Tuning a minibinder against a bacterial HU protein

The surface this binder covers runs along two helices of its target, a bacterial HU family DNA-binding protein, and extends onto nearby loops, strands and another helix. Much of it is hydrophobic, with acidic residues around the rim. The binder has 67 residues in three helices, of which the first and third make most of the contacts.

Target sequence: MTKKDLISAVQAEFSSDPNSLTKKQVGAIIEALFDSIGEAIKEEGRYSQSGFGTFTVKTRAARTGRNPQTGDSITIPESKSIGFKPAPELKKAAN

Starting binder: MSFFERFAFELARRAAEIFREGMRSGDREARIRAADEIARIFSEESGGSKSFERNFRRRLRKIFEDS

Here is the predicted structure of the unmutated complex.
Amino acid sequence: MTKKDLISAVQAEFSSDPNSLTKKQVGAIIEALFDSIGEAIKEEGRYSQSGFGTFTVKTRAARTGRNPQTGDSITIPESKSIGFKPAPELKKAAN
Amino acid sequence: MSFFERFAFELARRAAEIFREGMRSGDREARIRAADEIARIFSEESGGSKSFERNFRRRLRKIFEDS
Repeated sequence: MTKKDLISAVQAEFSSDPNSLTKKQVGAIIEALFDSIGEAIKEEGRYSQSGFGTFTVKTRAARTGRNPQTGDSITIPESKSIGFKPAPELKKAAN
Repeated sequence: MSFFERFAFELARRAAEIFREGMRSGDREARIRAADEIARIFSEESGGSKSFERNFRRRLRKIFEDS
């Protein structure tokens, strides 16, 4: 699903309302929402949505390894990934 | 639709619904109050994230100003 598809799907939910939103307004709201979620993950290391689940940043510590070509000690840098834990409500919807 | 696509749709739809209701006010000060209220409601749904609330409030206020 593309961003354009998402905008259209969301706008369609309001198409029968005389005060319906434009695609520009819907797009701006979507950007604001997800940019704010991204900033929360970046700043707090997590974002949780009631009824859906929790995103967390997982950090693997920097460590020492070996260059297999030379045998020299090398630093393997810290790395980060994102984990997601679904809420019980979402698990029910998946069944 | 994947779980993440469903998440994106439902969250975006909810935000758009609340924003549309805030736009019914013609008063700039009332629109600002609506933007603050929307950010607060979604912060409560996000476990009280202050980072989320601050950033969402700022961005929503800009959308209302550009509308």

All structures and binding changes here are computed, and none has been checked by experiment. Each step makes substitutions in the binder and is compared with the current lead, the best design so far.

Step 1 combines A8->I and R20->A in helix 1 with S51->A in helix 3. A8 touches target F34, while R20 lies against target F14 and L21 and forms a salt bridge with D17. S51 sits on target A40, E43 and E44, hydrogen bonding to both glutamates. With these substitutions, the binder is predicted to outbind the starting design, and it becomes the current lead. I8 still touches F34, A20 retains only L21, and A51 keeps its packing and its backbone hydrogen bond to E44. The lost polar bonds appear dispensable, but no single substitution can take the credit.

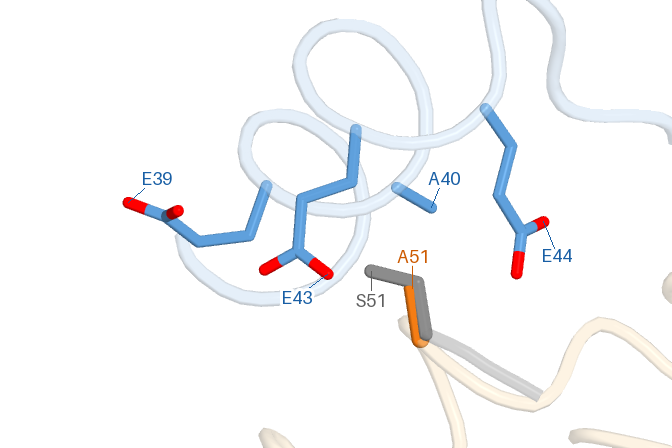
S51->A near target E39, A40, E43 and E44, with the old side chain in gray, the new one in orange and target residues in blue. Only one of the repeated predictions is pictured each time, with dashes for its possible hydrogen bonds; the description keeps to bonds found in a majority of the models.

Step 2, A51->L, enlarges the alanine resting on target A40, E43 and E44. For this binder, the substitution is predicted to hinder binding. Leucine loses A40 and the backbone hydrogen bond, and binder R54 loses its salt bridge to target E43. A small residue probably lets helix 3 sit closer.

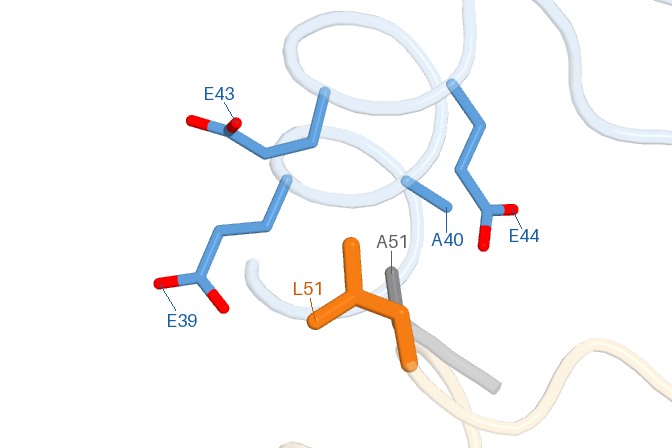
A51->L beside target E39, A40, E43 and E44.

Step 3 tries F19->W in helix 1, where the phenylalanine contacts target L21 and I29. This makes predicted binding weaker. Tryptophan keeps only L21, and binder A20 loses its hold on that leucine, suggesting that the larger ring fits poorly.

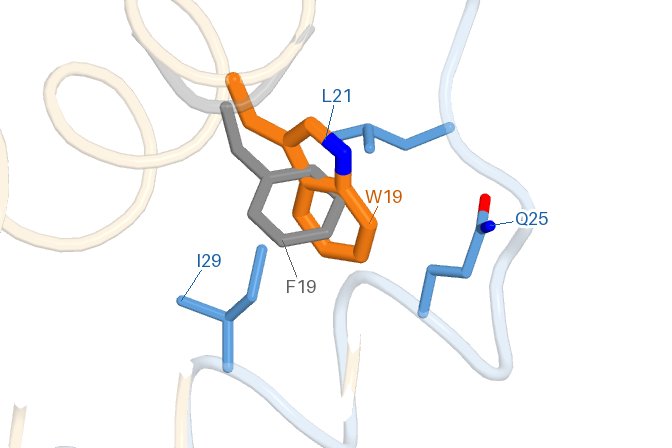
F19->W with target L21, Q25 and I29.

Step 4 brings together F19->R, M23->R and L60->Y. F19 lies on target L21 and I29, whereas M23 only grazes L21 and Q25, and L60 only grazes I29. The computed result is a probable wash, so the lead stays. The binder shifts: R19 hydrogen bonds to target Q25 and the S20 backbone, R23 bonds to N19, and Y60 settles on I29. These gains may offset the lost phenylalanine packing.

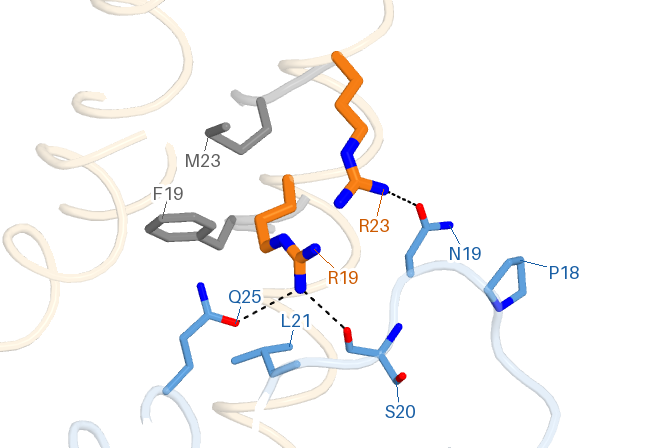
F19->R and M23->R near target P18, N19, S20, L21 and Q25, with the old binder overlaid on the new pose.

Step 5 is F56->W in helix 3. F56 covers target A32, L33 and S36, with a backbone hydrogen bond to S36. The variant shows reduced binding in the model. Tryptophan keeps all these contacts, so they do not explain the decline, though binder A51 does lose touch with target A40.

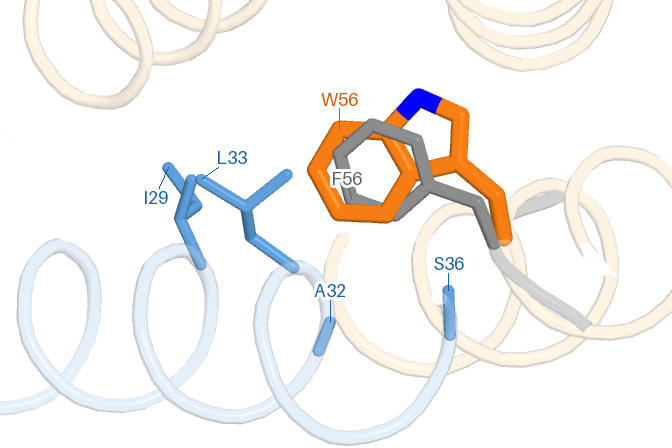
F56->W against target I29, A32, L33 and S36.

Step 6 combines F4->L, R13->E and F52->S. Binder F4 touches target F52, R13 lies against target E13, and the binder's own F52, in helix 3, nestles among target L33, S36, I37 and Y47. The trio is expected to leave the binder holding the target far less tightly. L4 makes only glancing contact, the new glutamate faces a like charge, and S52 loses L33 and I37. Both charge repulsion and lost hydrophobic packing could contribute.

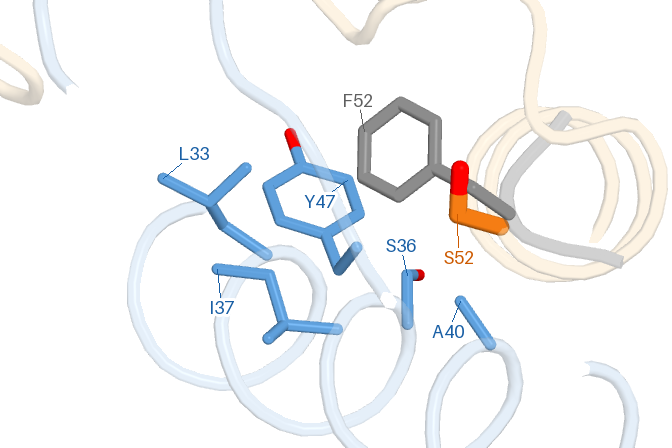
F52->S among target L33, S36, I37, A40 and Y47.

Step 7, K50->R, changes a helix 3 lysine that just brushes target E44. With it, the binder is predicted to track the current lead closely, and the lysine stays. Arginine is equally peripheral, which probably explains the indifference.

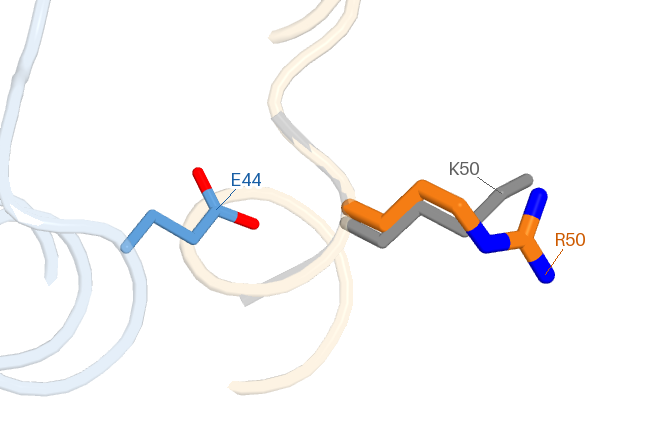
K50->R near target E44.

Step 8 makes the reverse exchange, R59->K. R59 rests on target A32 and D35 and forms a salt bridge with the latter. For this binder, the substitution is computed to be about neutral, and the lead is unchanged. Lysine keeps the packing without the bridge, so that bridge seems to add little.

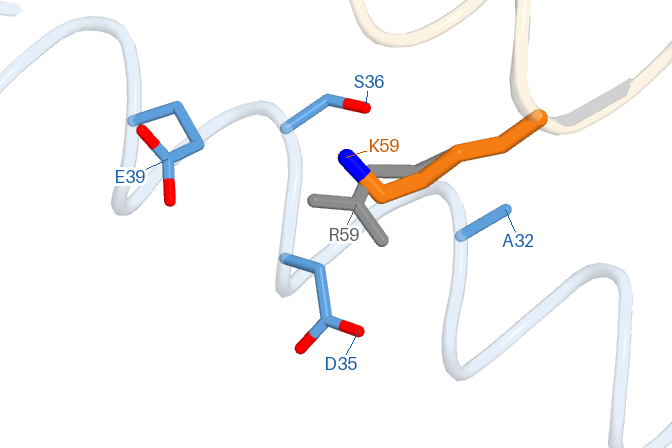
R59->K with target A32, D35, S36 and E39.

Step 9 returns to the binder ring lying among target L33, S36, I37 and Y47, with F52->N alone. This makes predicted binding much weaker. Asparagine hydrogen bonds to the side chain and backbone of S36, but the ring's packing is gone and the binder shifts. Polar bonds seem a poor replacement for filling this hydrophobic pocket, which may also account for much of step 6.

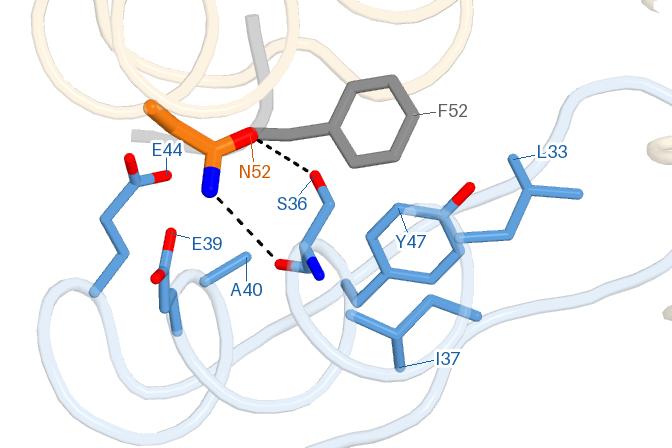
F52->N amid target L33, S36, I37, E39, A40, E44 and Y47.

Step 10, F56->V, shrinks the side chain over target A32, L33 and S36. The model indicates a probable impairment. Valine reaches only S36, and binder L11 and F52 also lose target L33. With both a larger and a smaller residue faring worse, phenylalanine looks well matched to this space.

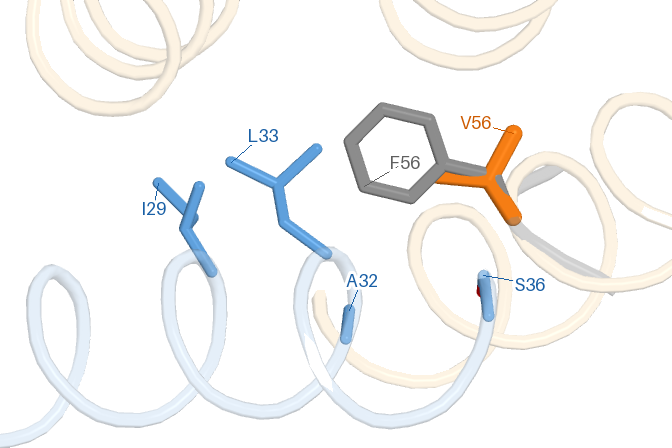
F56->V against target I29, A32, L33 and S36.

Step 11 is I63->M, late in helix 3, where isoleucine touches target A28 and I29. The variant shows reduced predicted binding. Methionine keeps both contacts, while binder S67 loses a hydrogen bond to target Q25. The cause is unclear, although a more flexible side chain may hold the helix end less firmly.

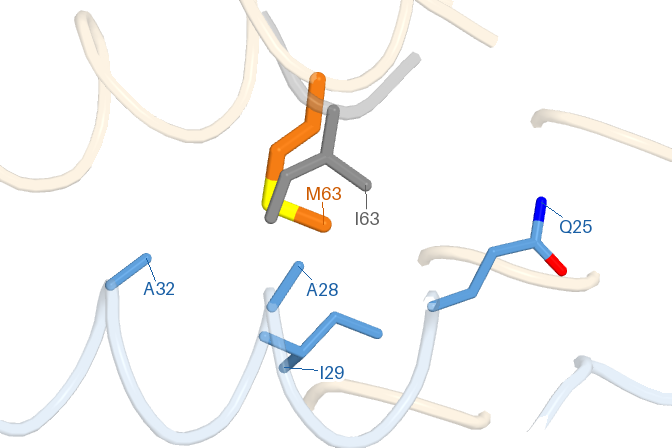
I63->M beside target Q25, A28, I29 and A32.

Step 12 combines F3->V, F4->K and R59->P. F3 contacts target L90 and A93, F4 contacts target F52, and R59 engages target A32 and D35. Together they are expected to leave the binder attached much less tightly. V3 touches target F52 and L90, K4 finds no stable partner, and P59 retains only A32. Losing two aromatic rings may be costly, and proline tends to disrupt helices, but these effects cannot be separated.

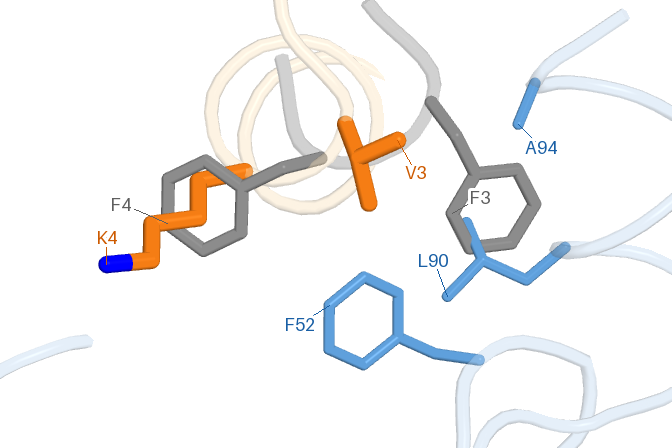
F3->V and F4->K near target F52, L90 and A94, with the old binder overlaid on the new pose.

Step 13 tries A12->V in helix 1, where alanine touches target I30. As long as it is included, the binder is predicted to outbind the current lead, so this variant takes over. Valine reaches target V10 as well as I30, and binder A20 gains target F14, though I8 loses F34. The two added methyl groups probably fill spare hydrophobic space.

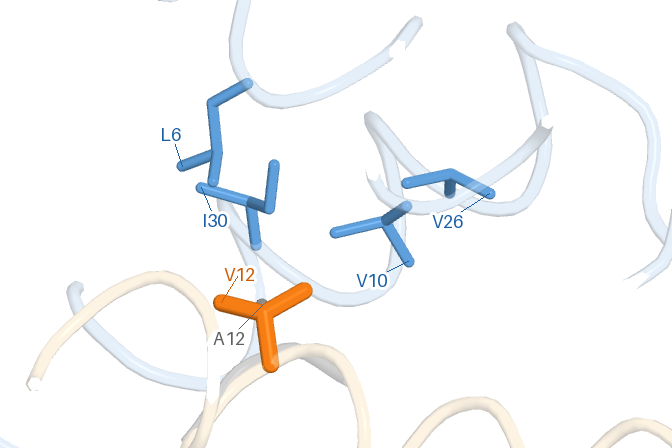
A12->V among target L6, V10, V26 and I30.

Step 14, E5->D, shortens a helix 1 glutamate that lies against target M1 and hydrogen bonds to its backbone. For this binder, the substitution is predicted to help binding, and it is carried forward. Aspartate stays against M1 but loses the hydrogen bond, so the contacts offer no clear explanation for the gain.

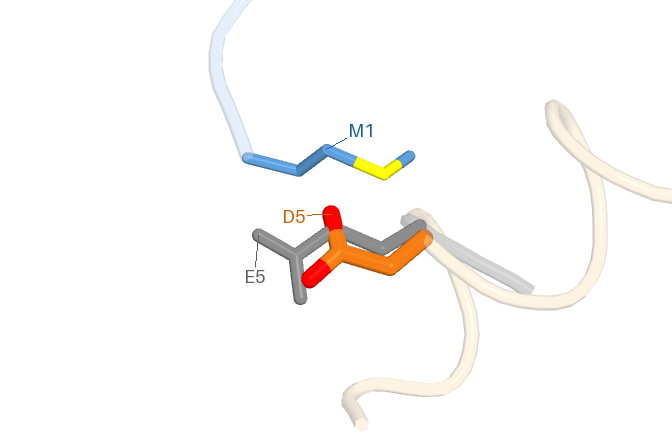
E5->D next to target M1.

Step 15 is F9->L in helix 1. F9 spans target L6, A9, V10 and E13. The substitution makes computed binding far weaker. Leucine reaches only L6 and A9, which suggests that the breadth of the ring matters as well as its hydrophobicity.

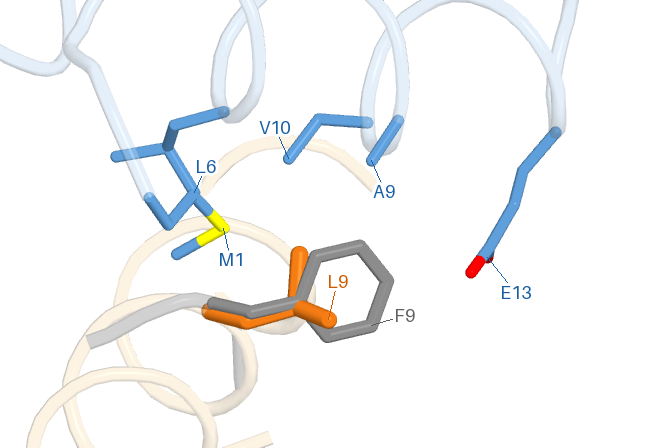
F9->L with target M1, L6, A9, V10 and E13.

Step 16, D5->Y, replaces the binder aspartate resting on target M1. The prediction is a probable impairment, and aspartate stays. Tyrosine leaves M1 for target L6, and binder N55 loses a hydrogen bond to target E43. Of the three residues tried here the shortest does best, so a compact acid may suit the target's amino terminus.

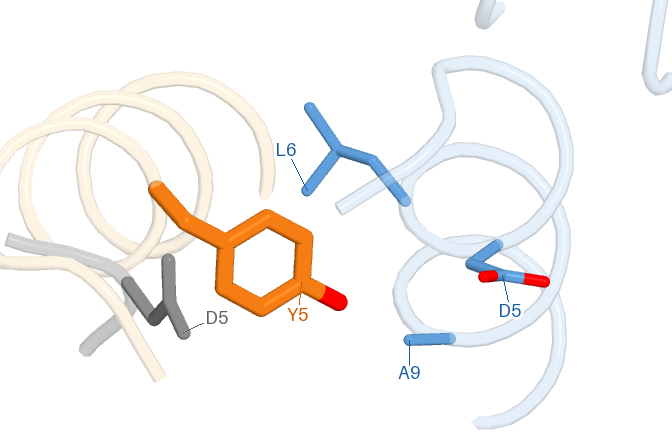
D5->Y near target D5, L6 and A9, with the old binder overlaid on the new pose.

The best design overall is the lead from step 14, carrying E5->D, A8->I, A12->V, R20->A and S51->A. It is predicted to bind far better than the starting binder, with a confidently modelled interface.

Final binder: MSFFDRFIFELVRRAAEIFAEGMRSGDREARIRAADEIARIFSEESGGSKAFERNFRRRLRKIFEDS

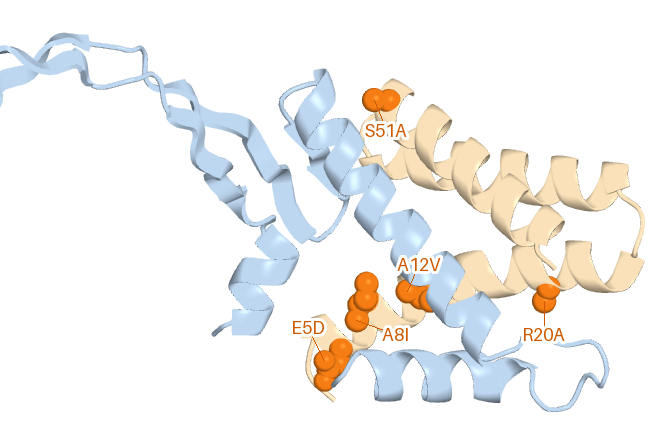
The final complex, with the target in pale blue, the binder in pale orange and side chains that differ from the start as orange spheres.

Against this target, the predictions favor well-fitted hydrophobic side chains, above all binder F9 across target L6, A9, V10 and E13, and binder F52 among target L33, I37 and Y47. They also favor phenylalanine at binder position 56, valine at 12 against target V10 and I30, isoleucine at 63, a small residue at 51 and aspartate at 5. Keeping binder F3, F4 and R13 looks prudent, though they were changed only in combinations. Lysine and arginine appear interchangeable at binder positions 50 and 59. The changes to avoid are a polar residue at 52, a smaller side chain at 9 or 56, tryptophan at 19 or 56, and added bulk at 5 or 51.